# Fitting a helical minibinder to a DUF4268 protein

A lone arginine sits on a strand of this binding site, among histidines, hydrophobic side chains and loops rich in asparagine and aspartate. The target is a DUF4268 domain-containing protein from Gammaproteobacteria, and a 71-residue minibinder meets it with two helices. Nothing here is measured experimentally: structures and binding effects alike are computed predictions.

Target sequence: MKLKLYYSDGGKHPVLGQIYHQRQEFSGDLEVARYQRYLANTLTSIAQNIEDCDRILSKIKMFEEGKIKTLEVEGNDVDIFISNNFVQININVNEDWVGQEEGRFSLEEFKAVLSAWRKFLNLPETLSSEITTEL

Starting binder: SLELYIRILILEGKIDTYTNIYLELKEKLKEAEEEGEEEEEIKKIKKQVRDTRDAIIYYLQQLQDVRAALQ

A model of the two together, with the target as the first chain:
């Protein structure tokens, strides 16, 4: 599974000025559609900046150390629940995308994706910023 | 489909609402800086501005994708 992280041109907004859309493109595997639906939407919803990434990674560390029993993170239309070694992703805009086995990922894989995303967000917000990584 | 048209209306409403909140927060930040408010309060308002901007951008991206799916 390959992951490409980049910005696309979002046009000029009358209030916000120039917009850059955060993009995550999964490729090279049978499960691309599952990763694209659930993991990409999670990053764009709950982890839009480095501070959010660091907060989530810190909470995951506390969960792994047994300092907290469960971990829930809420964002724009997306909630995640972490228990045992799994992350359940729920996309609340469609009931068909809530509580689904396809929305369940290993905690290690989620951490790898989130860490790559944090590295990308540390780059300038420009069309030339890009990271490609193997998962 | 009817579901995608409904999603567009919801997204447009969210964008309009958050844009108004963003403008209010930008004004609040300007006033706080001019009045020399505490650094911690100014930092809190700056975070609210950023989070609101991020939410608008998220919903704009969703709207672009839903409109593309209707074509």
């Amino acid at each position: 599974m390959k992951l490409k992280l980049y910005y696309s041109d979002g046009g000029k907004h009358p209030v916000l000025g120039q917009i850059y859309h955060q993009r995550q493109e999964f490729s090279g595997d049978l499960e691309v559609a599952r990763y694209q639906r659930y993991l990409a939407n999670t990053l764009t919803s709950i982890a839009q900046n480095i501070e959010d990434c660091d907060r989530i990674l810190s909470k995951i560390k506390m969960f792994e150390e047994g300092k907290i029993k469960t971990l829930e993170v809420e964002g724009n239309d997306v909630d995640i629940f972490i228990s045992n070694n799994f992350v359940q992703i729920n996309i609340n805009v469609n009931e068909d995308w809530v509580g689904q086995e396809e929305g369940r990922f290993s905690l290690e894989e989620f951490k790898a994706v989130l860490s790559a995303w944090r590295k990308f967000l540390n780059l300038p917000e420009t069309l030339s910023s890009e990271i490609t990584t193997e998962l | 489909s009817l579901e995608l048209y409904i999603r567009i209306l919801i997204l447009e409403g969210k964008i309009d609402t958050y844009t108004n909140i963003y403008l209010e927060l930008k004004e609040k930040l300007k006033e706080a800086e001019e009045e020399g408010e505490e650094e911690e309060e100014i930092k809190k308002i700056k975070k609210q501005v950023r989070d609101t901007r991020d939410a608008i951008i998220y919903y704009l991206q969703q709207l672009q994708d839903v409109r593309a799916a209707l074509q």

Each round applies script-chosen mutations to the reference, the best binder so far. Residues belong to the binder unless marked as the target's.

## The charged contacts

What follows from R7E and R50G, when R7 pairs with target D77 and rests on target V93, and R50 pairs with target E51? Predicted affinity holds steady, and the reference stays. Both positions disengage, but K14 forms its own salt bridge to target D77, which may compensate.

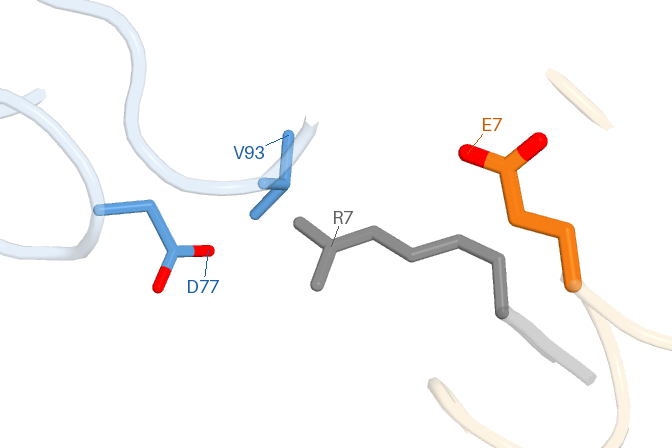
R7E beside target D77 and V93, with the old side chain gray, the new one orange and target residues blue. These views use one predicted model apiece and draw its polar contacts as dashes; the text goes by what most predictions agree on, which may be fewer bonds.

Y59 lies against target N76, and Q64 hydrogen-bonds to target R23, so what do Y59H and Q64N do? The complex is predicted to be about as stable as before. H59 preserves the packing, suggesting another ring can serve here, while the shorter N64 scarcely reaches the arginine.

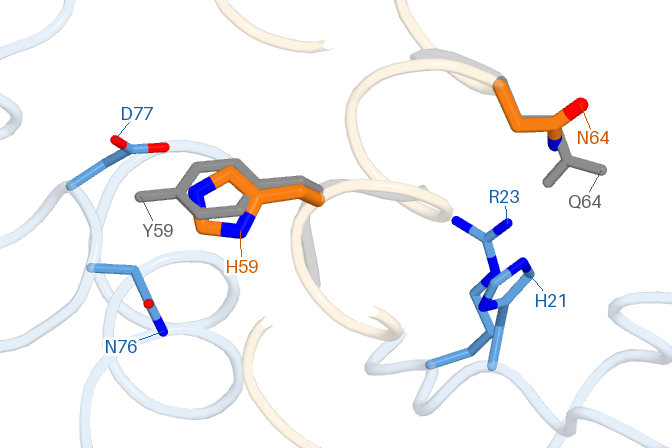
Q64N and Y59H with target H21, R23, N76 and D77.

## The face of helix 2

Y58 leans on target T44, S45 and N76 and bonds to that asparagine's backbone, while D65 pairs with target R23. How do Y58F and D65S fare? Predicted affinity falls. F58 keeps the packing but lacks the hydroxyl for the hydrogen bond, and S65 loses the salt bridge. Either loss could be responsible.

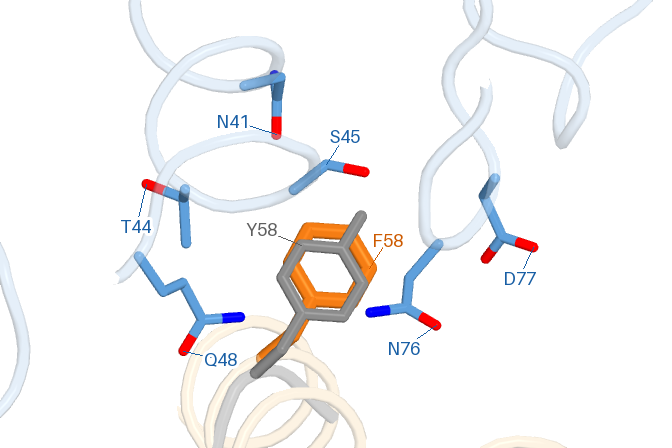
Y58F among target T44, S45, N76 and their neighbors.

What about L23M, R53S, I56E and Y58E, given that L23 touches target V15, R53 and I56 touch target L16, and Y58 meets target T44, S45 and N76? Predicted affinity hardly moves. All four positions lose contact and the binder adopts another pose, so this says little about their worth in the original arrangement.

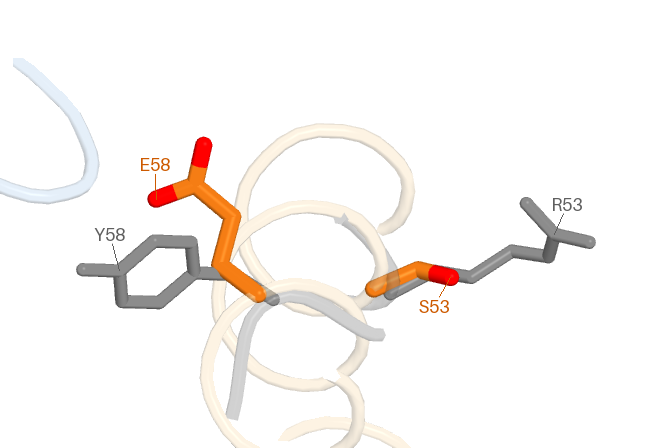
Y58E and R53S, with the old binder laid onto the new pose.

T19 touches target V15, D51 grazes target N49, D54 bonds to target Q48 and N49, and D65 pairs with target R23. Where do T19R, D51E, D54S and D65E lead? They are predicted to destabilize the complex severely. The binder can no longer be placed reliably, so contacts cannot identify the cause.

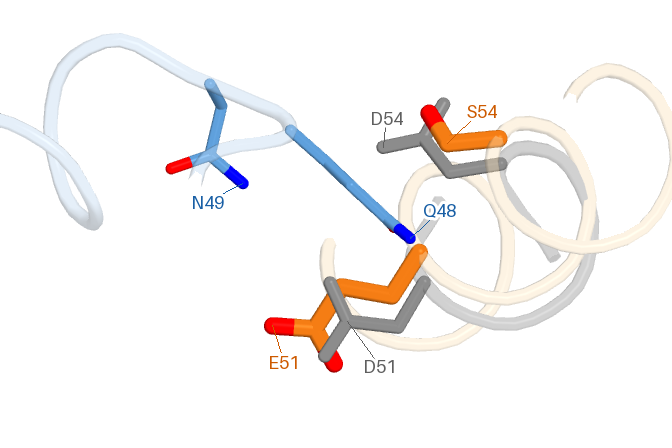
D54S and D51E near target Q48 and N49.

What if R7Y replaces the arginine meeting target D77 and V93, and D54P the aspartate bonded to target Q48 and N49? Predicted affinity falls. Contacts with target V93 and Q48 survive, but the salt bridge and the bond to target N49 disappear. Proline, lacking a backbone amide hydrogen, may also strain helix 2.

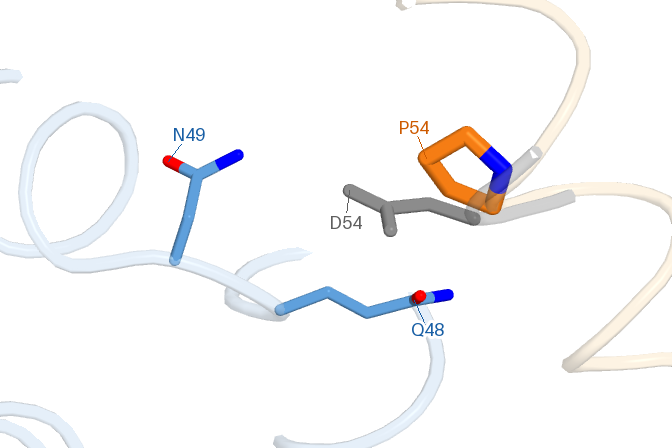
D54P beside target Q48 and N49.

D51 brushes target N49, L60 touches target H13, Q61 spans target H21, Q22 and R23, and Q64 bonds to that arginine. What comes of D51N, L60D, Q61E and Q64I? Predicted affinity falls steeply, and no dependable pose emerges. Stripping water from two adjacent new acids could be costly, but there are no contacts to confirm it.

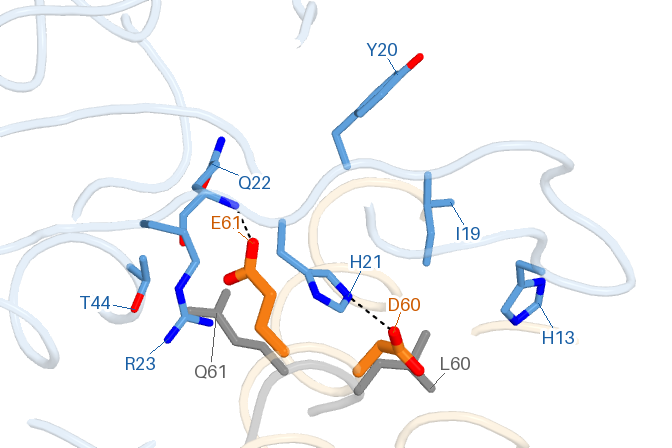
Q61E and L60D with target H13, H21, R23 and nearby residues.

How does the binder take R7Y, L23F, Q62P and Q64G? R7 meets target D77 and V93, L23 touches target V15, Q62 skims target N41, and Q64 bonds to target R23. The set is predicted to destabilize the complex. Of the four, only F23 stays in contact, and proline and glycine plausibly loosen helix 2 as well.

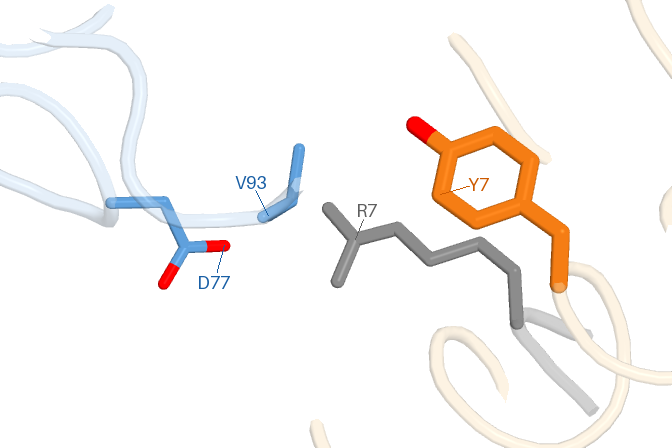
R7Y with target D77 and V93.

K47 has no lasting partner, D54 bonds to target Q48 and N49, A55 grazes target Q48 and N76, and Q61 spans target H21 to R23. What results from K47R, D54G, A55D and Q61A? Predicted affinity rises, and all four enter the reference. D55 hydrogen-bonds to target N76, A61 rests on target H21, and R47 and G54 just brush target E51 and Q48, respectively. Smaller side chains may let the helix settle while the new bond holds it, though no mutation can be credited alone.

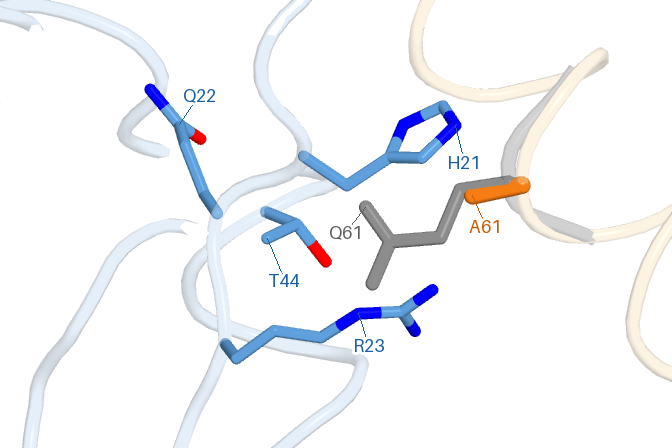
Q61A beside target H21, Q22, R23 and T44.

## Between the target's asparagine loop and its histidines

R7 meets target D77 and V93, Y58 covers target T44, S45, N76 and D77, Y59 touches target N76, and L60 touches target H13. What is the effect of R7W, Y58P, Y59H and L60I? Predicted affinity falls. Although W7, H59 and I60 each find new partners, P58 reaches only target T44, and D55 loses its hydrogen bond. Trading a broad ring for a helix-distorting proline is a likely contributor.

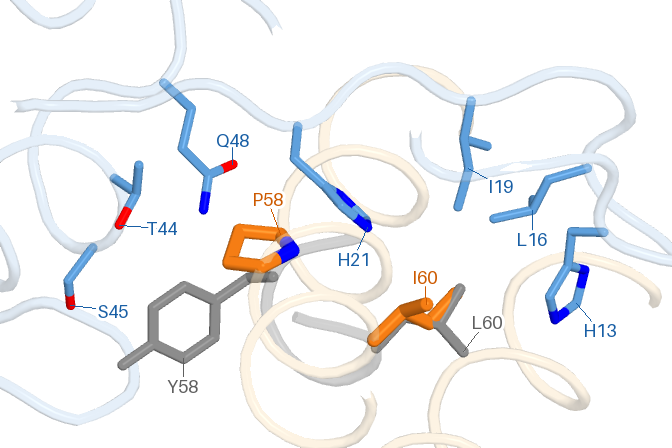
Y58P and L60I with target H13, I19, H21, T44 and S45.

And R50L, R53H, D55K and Y58W? Here R50 pairs with target E51, R53 touches target L16, D55 bonds to target N76, and Y58 bonds to target D77 from its patch. Predicted stability is essentially unchanged. L50 lets go, but H53 and K55 keep their partners, and W58 retains the bond while spreading onto target N41 and V78. The wider packing may offset the missing salt bridge.

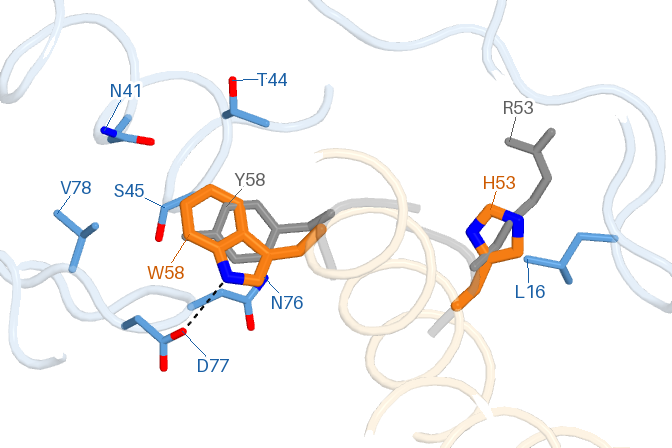
Y58W and R53H with target L16, N41, D77, V78 and neighboring residues.

Y22 covers target V15 and L16, L23 shares that valine, L60 touches target H13, and Q62 skims target N41. What happens with Y22F, L23Q, L60M and Q62M? Predicted affinity stays level. F22 and Q23 maintain the packing, M60 adds target I19, and M62 merely grazes target D77. The ring at position 22 seems able to work without its hydroxyl.

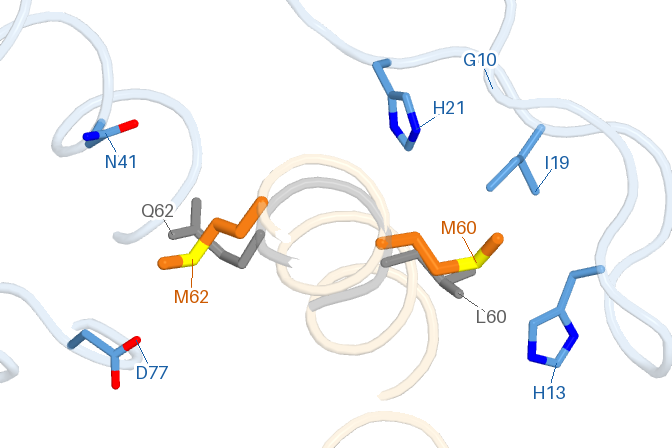
L60M and Q62M with target H13, I19, N41 and D77.

Starting from those same contacts at 22, 23 and 60, with R47 brushing target E51, what do Y22K, L23V, R47Y and L60I bring? Predicted affinity falls sharply. Y47 bonds to target E51 and I60 adds target I19 and H21, but K22 leaves target V15 and V23 hardly reaches it. Uncovering that valine and setting a charge beside target L16 may outweigh the gains.

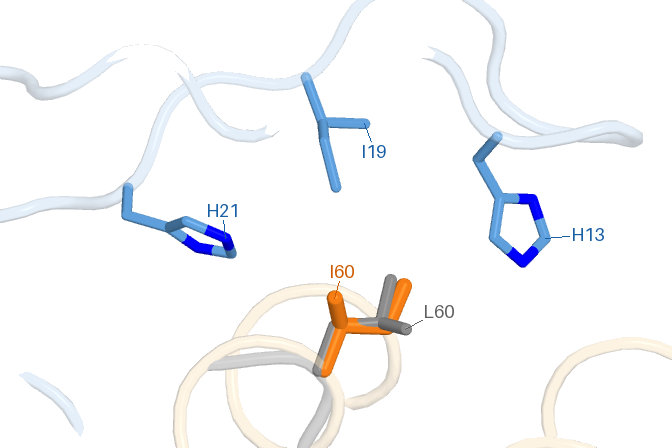
L60I beside target H13, I19 and H21.

L9 makes no regular contact, and L60 rests on target H13, so how do L9I and L60S turn out? The pair is predicted to stabilize the complex, and both join the reference. I9 remains off the interface, while S60 hydrogen-bonds to target H21. T19 also bonds to target H13, and R53 pairs with target E125. A small hydroxyl probably suits the neighboring histidines, though I9 could contribute indirectly.

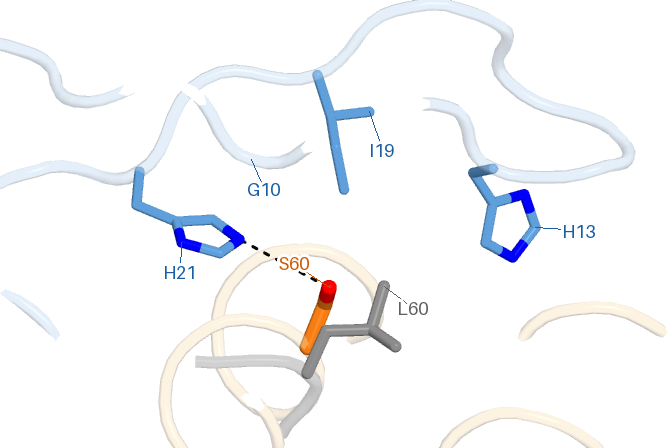
L60S among target G10, H13, I19 and H21.

## The target loops along both helices

What do T19N and G54Q change, with T19 against target H13 and V15, and G54 just grazing target Q48? A large fall in predicted affinity follows. N19 still bonds to target H13 but stops packing against it, Q54 engages target Q48 and N49, and Q64 loses target H21. The added bulk may shift helix 2, or threonine's methyl group may be missed.

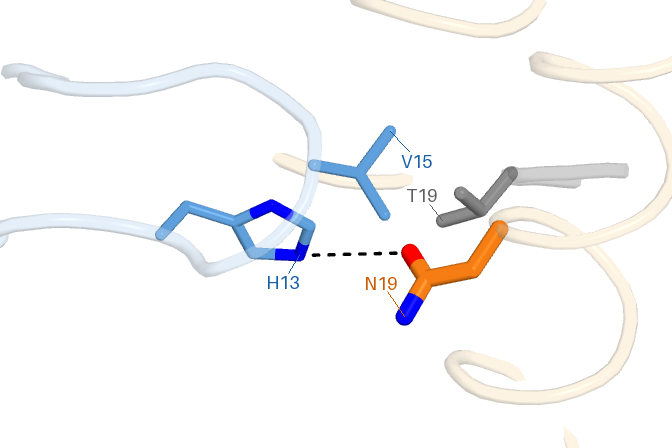
T19N beside target H13 and V15.

R7 pairs with target D77, I15 brushes target H13, Y22 covers target V15 and L16, and D55 bonds to target N76. Where do R7Y, I15S, Y22I and D55N leave the binder? Its predicted affinity is about the same. N55 keeps the hydrogen bond, suggesting that the bond needs no charge. The other three make little or no contact, and why this costs so little is unclear.

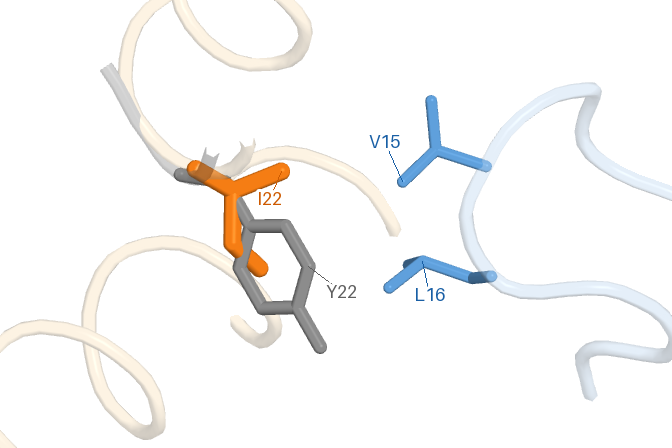
Y22I with target V15 and L16.

L23 touches target V15 and D55 bonds to target N76, so what should L23A and D55P do? They are predicted to destabilize the complex. A23 loses the valine, and P55 lies against the asparagine without bonding to it. These losses, along with proline's strain on the helix, offer a likely explanation.

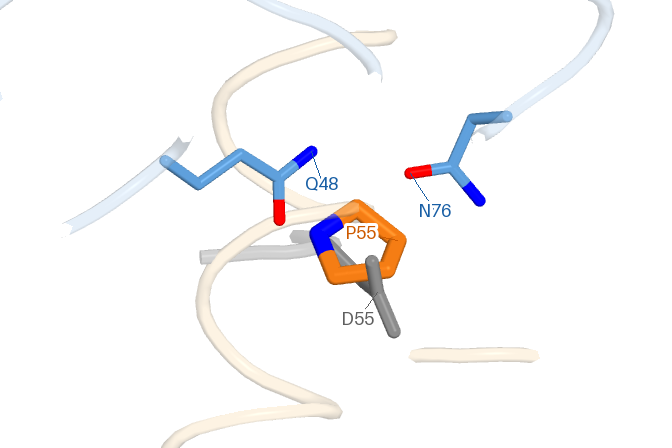
D55P near target Q48 and N76.

R7 pairs with target D77, I57 touches target I19, Y58 covers target T44, S45, N76 and D77, and Q64 bonds to target D9, H21 and R23. How do R7M, I57M, Y58Q and Q64D compare? Predicted affinity falls. M7 disengages and M57 adds target Y20. Q58 bonds to target N76 but packs only against target S45, while D64 keeps only target H21. The lost ring and the reduced network at 64 are plausible causes.

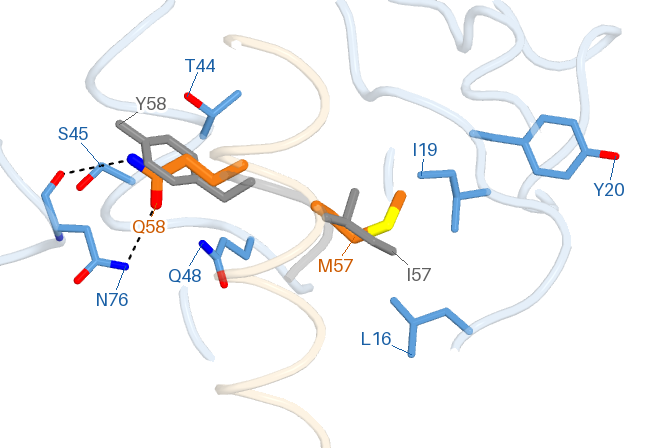
Y58Q and I57M with target I19, Y20, T44, S45 and N76.

## The whole interface

The best design carries K47R, D54G, A55D and Q61A, followed by L9I and L60S. Its predicted affinity is far above the starting binder's, and its interface is modelled with confidence.

Final binder: SLELYIRIIILEGKIDTYTNIYLELKEKLKEAEEEGEEEEEIKKIKRQVRDTRGDIIYYSAQLQDVRAALQ

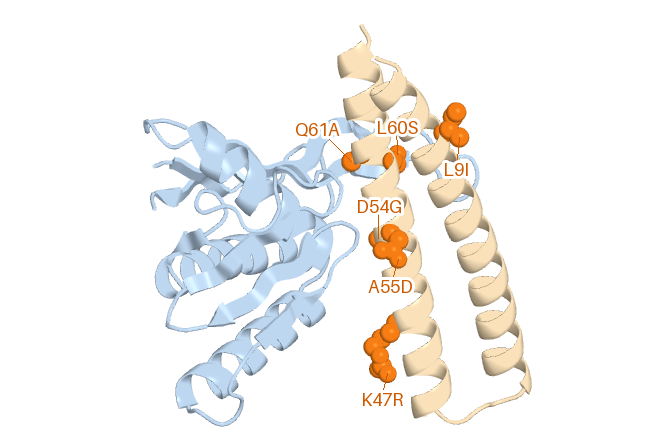
The final complex, with the target pale blue, the binder pale orange and side chains that differ from the start as orange spheres.

The predictions favor a helix 2 that mixes broad contacts with small residues. In this pose, position 58 suits an aromatic hydrogen-bond donor, tyrosine or tryptophan, over target T44, S45 and N76. Position 55 suits a polar partner for target N76. Glycine at 54, serine at 60 and alanine at 61 are favored, although each arrives with other mutations. Q64 and D65 supply hydrogen bonds and a negative charge around target R23.

Target H13, V15, L16 and I19 are covered by the largely nonpolar surfaces of T19, Y22, L23, I56 and I57, with some room for substitution. The salt bridges from R7 and R50 appear more expendable. The predictions argue against proline in helix 2 and, less certainly because the mutations come in groups, against acids at 60 and 61, lysine at 22, and replacing T19 together with position 54.